# Editing a minibinder against the NTR domain of complement C3

The target is the NTR domain of human complement C3.

Target sequence: CFIQKSDDKVTLEERLDKACEPGVDYVYKTRLVKVQLSNDFDEYIMAIEQTIKSGSDEVQVGQQRTFISPIKCREALKLEEKKHYLMWGLSSDFWGEKPNLSYIIGKDTWVEHWPEEDECQDEENQKQCQDLGAFTESMVVFGC

Starting minibinder: SLKEEIRKIMRKSLGEGVSEILIKREKNAVESMLAKGMSLEEIKEVFKENLERTKEQFPEEEYRKVKSMFEDVLEVIKRRLQ

Predicted starting complex, target first:
């Protein structure tokens, strides 16, 4: 599936290095709007709230995109509607063509829960929230 | 050294608490552009794109700090190209 939730000790430098690896196409802050479970694959409808790195899909802030995932990843992902996520993925992890483009959540897709503003006040989340802010600033201001 | 020049500029413009990781990354970016043989005009275009993204996504106050930073970095680059 992916590595995000299984490693609490990811550093700011690790996030920056991985998000800038060759092949990474996009980096978004998203909000999960709707989960559509099925027998074949799961669909996650994400509102794109910030294009930290814009990719080959010319999505605009506020638009929605479908991310699809193997069912076996459902329990590991544990994605919840109304929550926010940091997401990045490869240029090779798309399905279809415009206007029906879907993103594939694969082994190289980063999916990390982005704590809500009030959750960032909790001591347990402060470092993550600080690192996500610094990550966003670095990516937006300096790029890769 | 280039790193010390970049550190001084970034601390002045973005604050004394700016991460050493960000300083290292900006230094590496400048070194990369110079190593590729990019012209001053090409480098200015890169900074212009960075500033557009910053203006779209951050408050005006932060944009002004970042703009000042890139202006100072550009002066360092100009001296290195002479």
């Amino acid at each position: 599936c992916f590595i995000q939730k299984s490693d609490d000790k990811v550093t700011l430098e690790e996030r920056l290095d991985k998000a800038c690896e060759p092949g990474v196409d996009y980096v978004y802050k998203t909000r999960l709007v709707k989960v559509q479970l099925s027998n074949d694959f799961d669909e996650y409808i994400m509102a794109i709230e910030q294009t930290i790195k814009s990719g080959s899909d010319e999505v605009q802030v506020g638009q929605q995109r479908t991310f699809i995932s193997p069912i076996k990843c459902r329990e590991a992902l544990k994605l919840e509607e109304k929550k926010h996520y940091l997401m990045w993925g490869l240029s090779s992890d798309f399905w279809g063509e415009k206007p029906n483009l879907s993103y594939i959540i694969g082994k190289d897709t980063w999916v990390e829960h982005w704590p809500e503003e009030d959750e960032c006040q909790d001591e347990e989340n402060q470092k993550q929230c600080q690192d996500l802010g610094a990550f966003t600033e670095s990516m937006v201001v300096f790029g890769c | 050294s280039l790193k010390e020049e970049i550190r001084k500029i970034m601390r002045k413009s973005l604050g004394e608490g700016v991460s050493e990781i960000l300083i290292k990354r900006e230094k590496n970016a400048v070194e990369s552009m110079l190593a590729k043989g990019m012209s001053l005009e090409e480098i200015k275009e890169v900074f212009k794109e960075n500033l557009e993204r910053t203006k779209e996504q951050f408050p005006e106050e932060e944009y002004r700090k970042v703009k000042s930073m890139f202006e100072d970095v550009l002066e360092v680059i100009k001296r290195r190209l002479q």

Every structure here is a computed model, and every effect on binding is predicted from those models rather than measured.

## The rim around target Q50 and E137

The first step is Q57M, in the binder's helix 3, and as a result predicted affinity decreases. Q57 hydrogen bonds to target Q50 and the backbone of target T51 while resting against target V140. Methionine lies against Q50 and V140 but makes neither bond, and binder L22 also loses contact with target S138. The missing bonds are a plausible cost in this setting. The starting design remains the current lead.

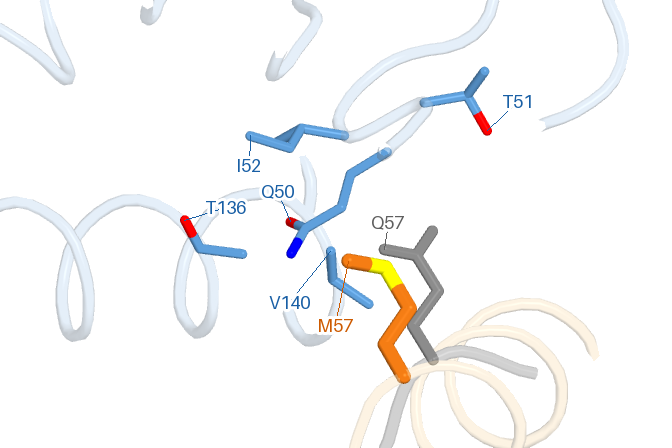
Q57M near target Q50, T51 and V140, with the old side chain in gray, the new one in orange and target residues in blue. Here and below, any dashes link polar atoms that lie close in one sampled model; the discussion ignores those that don't recur across predictions.

Under E62N, in helix 4, modelled binding is worse. Binder E62 sits close to target E137, so removing one of these negative charges might seem helpful. But asparagine hardly reaches E137, and binder L22 again parts from target S138. The contacts offer no clear explanation, and E62 stays.

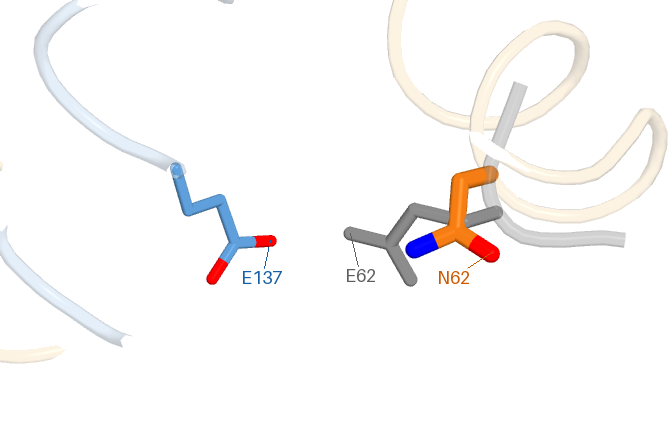
E62N beside target E137.

## Target D17 and the V140 to F142 patch

According to the prediction, R25W and N50W together make the binder far worse at holding the target. In the current lead, R25 of helix 2 leans on target L16 and forms a salt bridge with D17, while N50 of helix 3 hydrogen bonds to the backbone of target V141. The double variant cannot be placed reliably on the target. Bulk and lost polar contacts are both suspects, but neither edit can be singled out, and both are dropped.

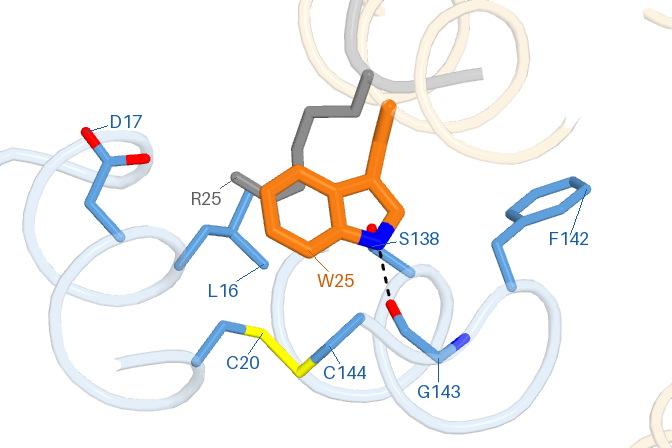
R25W with target L16, D17, C20 and F142.

The R53W variant should bind much less tightly than the current lead. Binder R53, in helix 3, touches target V140 and donates a hydrogen bond to its backbone. With tryptophan, no trustworthy bound arrangement emerges. Perhaps a rigid double ring cannot fit where a flexible chain does. The edit is set aside.

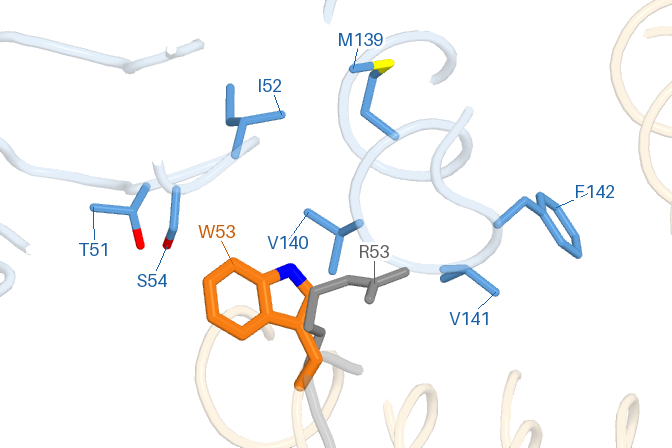
R53W among target T51, I52, S54 and V140.

The N50R form of the binder is predicted to grip the target more tightly. Where asparagine touches target V141 and bonds to its backbone, arginine does both with target F142, and binder L14 also comes to rest on that ring. Arginine's long chain, tipped with hydrogen bond donors, may suit a spot that mixes nonpolar surface with backbone carbonyls. N50R joins the current lead.

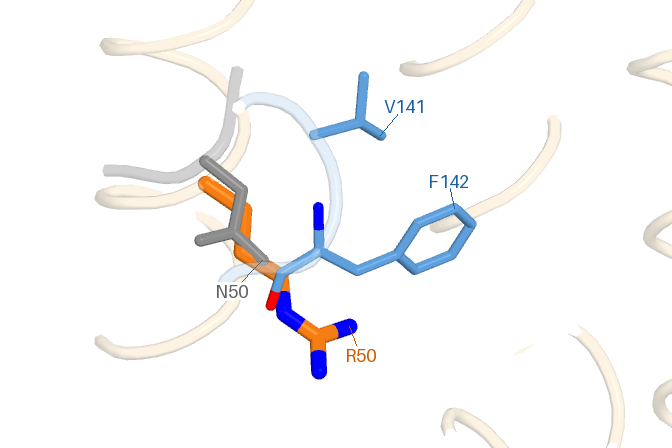
N50R beside target V141 and F142.

## The target helix at S138 and the strand at T51

Next comes L22F in helix 2: a probable improvement in modelled binding. Leucine touches only target S138, whereas phenylalanine spreads across A134, E137, S138 and F142, suggesting that a broad ring covers this helical face better.

Other contacts shift too. Binder R25 reaches target F142 as L14 leaves it, and binder R53 moves its hydrogen bonding from the backbone of target V140 to that of T51 and I52. L22F is carried forward.

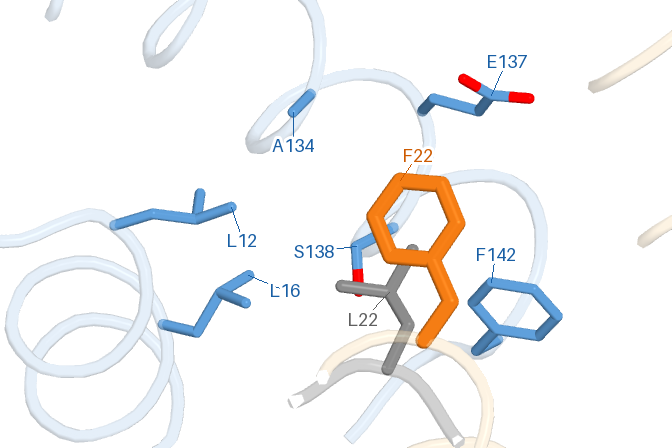
L22F against target A134, E137, S138 and F142.

As a result of R53K, computed affinity increases. Binder R53 bonds to target S54 and the backbones of T51 and I52. Lysine keeps the positive charge and the links to S54 and the T51 backbone, but exchanges I52 for the T51 side chain. Its compact tip may fit this polar site more comfortably. The current lead now carries L22F, N50R and R53K.

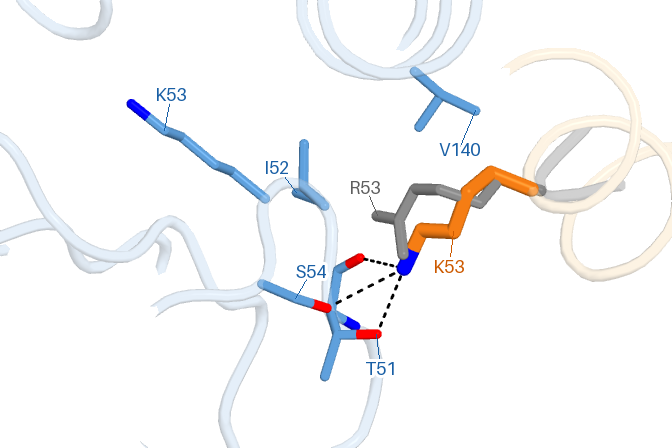
Binder R53K near target T51, I52 and S54.

## Around target F142, L16 and Q50

Under R25T, predicted binding is slightly worse. Threonine still touches target F142, but gives up arginine's contact with target L16 and its salt bridge to D17, probably because it is too short. Binder R50 and Q57 also lose bonds to the target backbone. New packing of binder R50 and T54 against target V141 may soften the loss. R25 stays.

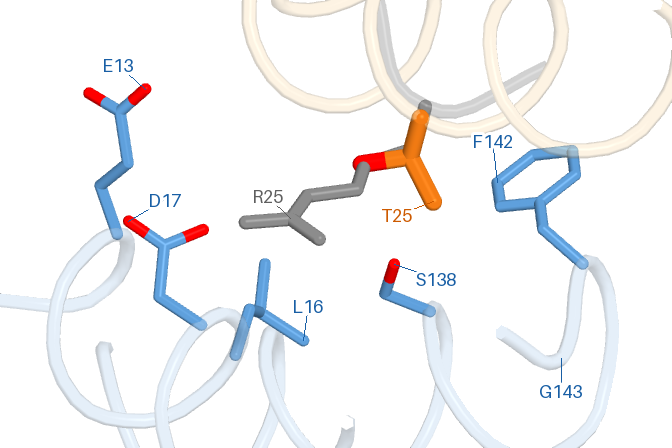
R25T with target L16, D17 and F142.

The prediction says that E26L, in helix 2, makes the binder no better or worse at holding the target. Glutamate and leucine both lie against target F142, so a greasier side chain brings no evident advantage. Binder R50 shifts its backbone bonding from target F142 to M139, V140 and V141, while binder M10 and R25 lose touch with F142. These changes may cancel, and the edit is not kept.

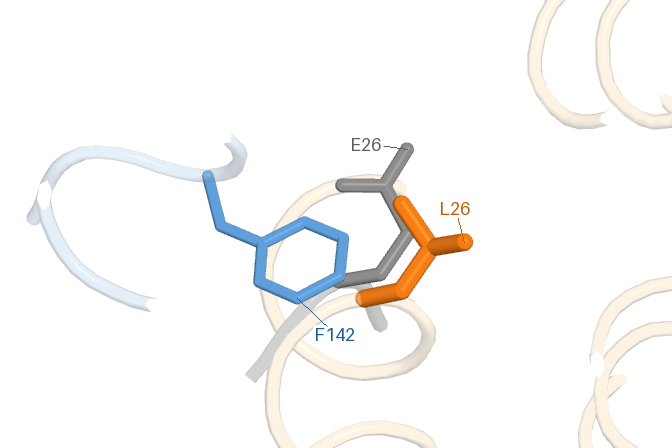
E26L beside target F142.

The variant combining R50N and Q57H should bind less tightly than the current lead. Restoring asparagine returns binder position 50 from target F142 to V141. Histidine rests on target Q50 and V140 without glutamine's hydrogen bonds to Q50 and T51, and binder F58 loses target T136. Undoing an earlier gain probably contributes, though this step cannot divide the cost between the edits. Neither is adopted.

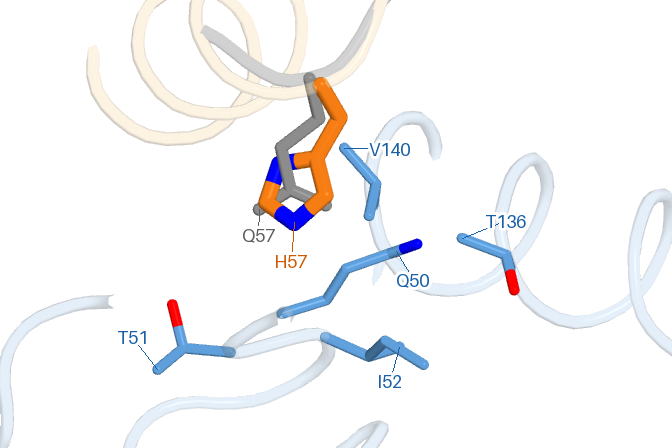
Q57H near target Q50, T51 and V140.

The form with K24N and R25F, both in helix 2, is expected to grip the target far less tightly. The edits remove the positive charges that pair binder K24 with target E13 and binder R25 with target D17. The resulting complex is too uncertain to read new contacts from. Losing the salt bridges is a reasonable explanation, although the ring at position 25 could also fit poorly. The current lead is unchanged.

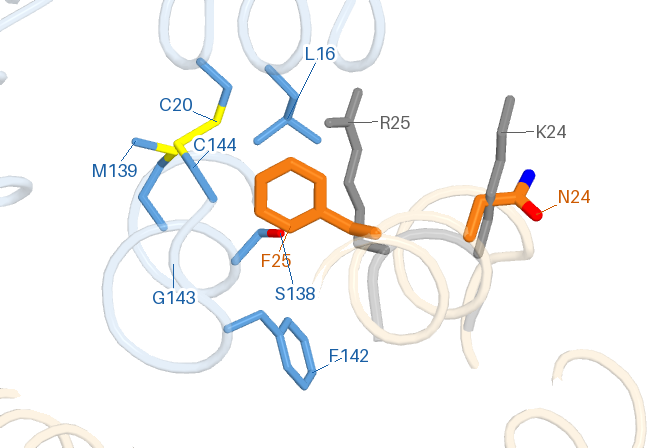
R25F and K24N with target L16, C20, S138 and F142.

A29L, farther along helix 2, is a probable wash for predicted binding. Alanine only grazes target F142, and the larger leucine does no more, which suggests that this position lies at the fringe of the interface. Binder R25 gains a bond to the backbone of target G143, and binder R50 trades the backbone of target F142 for M139 and V140, with no net benefit. A29 stays.

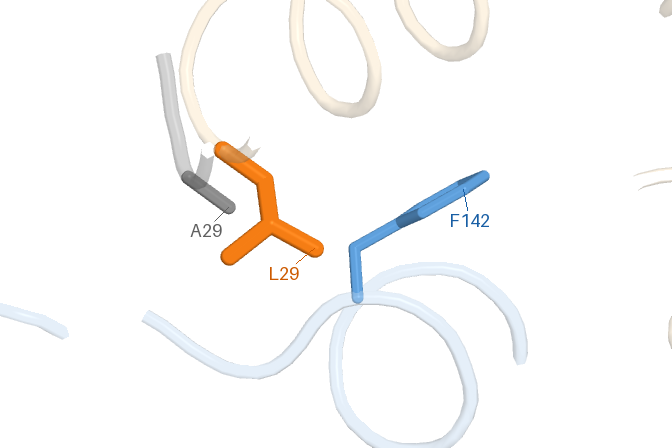
A29L beside target F142.

## Both flanks of the target helix, from A134 to F142

With E26Q and Q57M together, predicted affinity increases. Binder Q26 sheds a negative charge and keeps its place against target F142. M57 gives up glutamine's hydrogen bonds to nestle against target Q50 and V140, and binder K53 now touches V140 as well.

Q57M alone is unfavorable in the starting design, so context appears to matter. E26Q may supply the gain, or the edits adopted since then may make methionine more welcome. No variant separates these possibilities, and both edits enter the current lead.

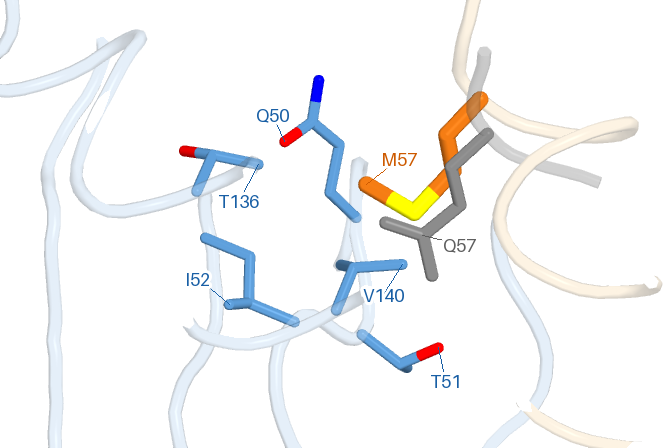
Q57M with target Q50, T51, T136 and V140.

Under F22Y and K53M, modelled binding is essentially unaffected. Tyrosine retains phenylalanine's contacts and adds hydrogen bonds to target E137 and the backbone of A134. Methionine stays against target V140 but loses lysine's bonds to target T51. A gain at one site could be masking a loss at the other, or both edits could be nearly neutral. Neither is carried forward.

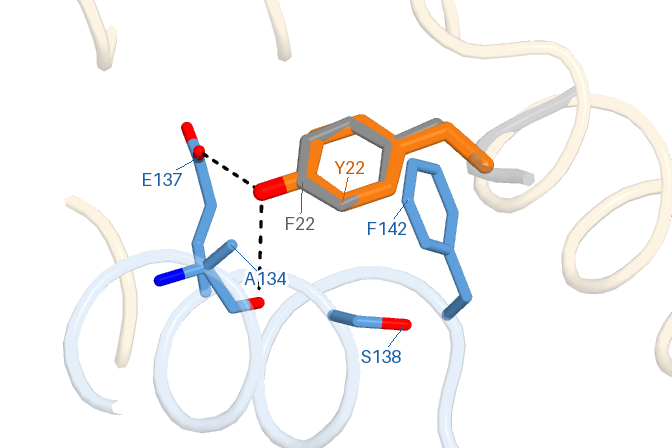
F22Y against target A134, E137, S138 and F142.

According to the prediction, S19N and Q26N leave the binder about as good at holding the target. Binder S19, in a loop, has no consistent partner, and asparagine there merely brushes target L12. N26 meets target F142 just as Q26 does, and binder R50 adds a bond to the backbone of target V141. Little changes at either edited site, and the current lead stands.

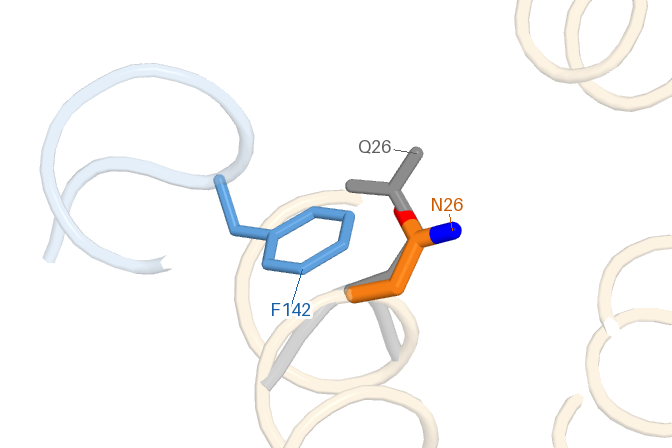
Q26N beside target F142.

The variant with F22R and M69Y should bind far less tightly than the current lead. Arginine forms a salt bridge with target E137 but abandons the ring's packing across A134, E137, S138 and F142. In helix 4, tyrosine keeps methionine's contact with target F142. Elsewhere, binder I21 loses target L12, K24 loses its salt bridge to target E13, and R25 leaves target F142. That pattern hints that helix 2 is unsettled without its ring, though M69Y may share the blame. Both edits are dropped.

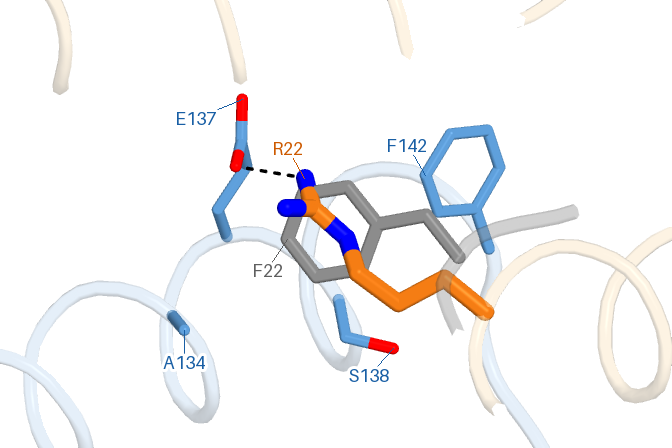
F22R with target A134, E137, S138 and F142.

## The whole interface

The best design carries L22F, E26Q, N50R, R53K and Q57M. It is predicted to bind far better than the starting design, with a confidently modelled interface.

Final sequence: SLKEEIRKIMRKSLGEGVSEIFIKRQKNAVESMLAKGMSLEEIKEVFKERLEKTKEMFPEEEYRKVKSMFEDVLEVIKRRLQ

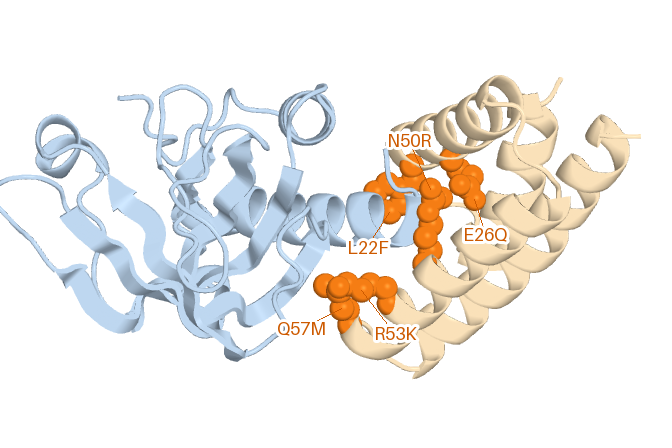
The final complex, with the target in pale blue, the binder in pale orange and side chains that differ from the start as orange spheres.

The predictions favor a binder that covers the nonpolar patch at target V140, V141 and F142. Binder M10, F58, V66, M69 and F70 line this patch, and an aromatic ring at position 22 extends the coverage toward target A134. Position 26 also meets F142 but appears to accept several kinds of side chain.

Around that patch, the models favor long, positively charged side chains on the binder: arginine at 50 for the backbone of target F142, lysine at 53 for target T51, and K24 and R25 opposite target E13 and D17. Position 57 depends on its setting, with glutamine preferred at the start and methionine favored only in combination with other edits.

The predictions argue against designs that put bulky aromatics at binder positions 25, 50 or 53, or exchange the ring at 22 for a charge, although among these only R53W is tested alone. They also favor keeping binder E62 over asparagine despite the nearby like charge, and show no reward for the larger side chains tried at the outlying positions 19 and 29.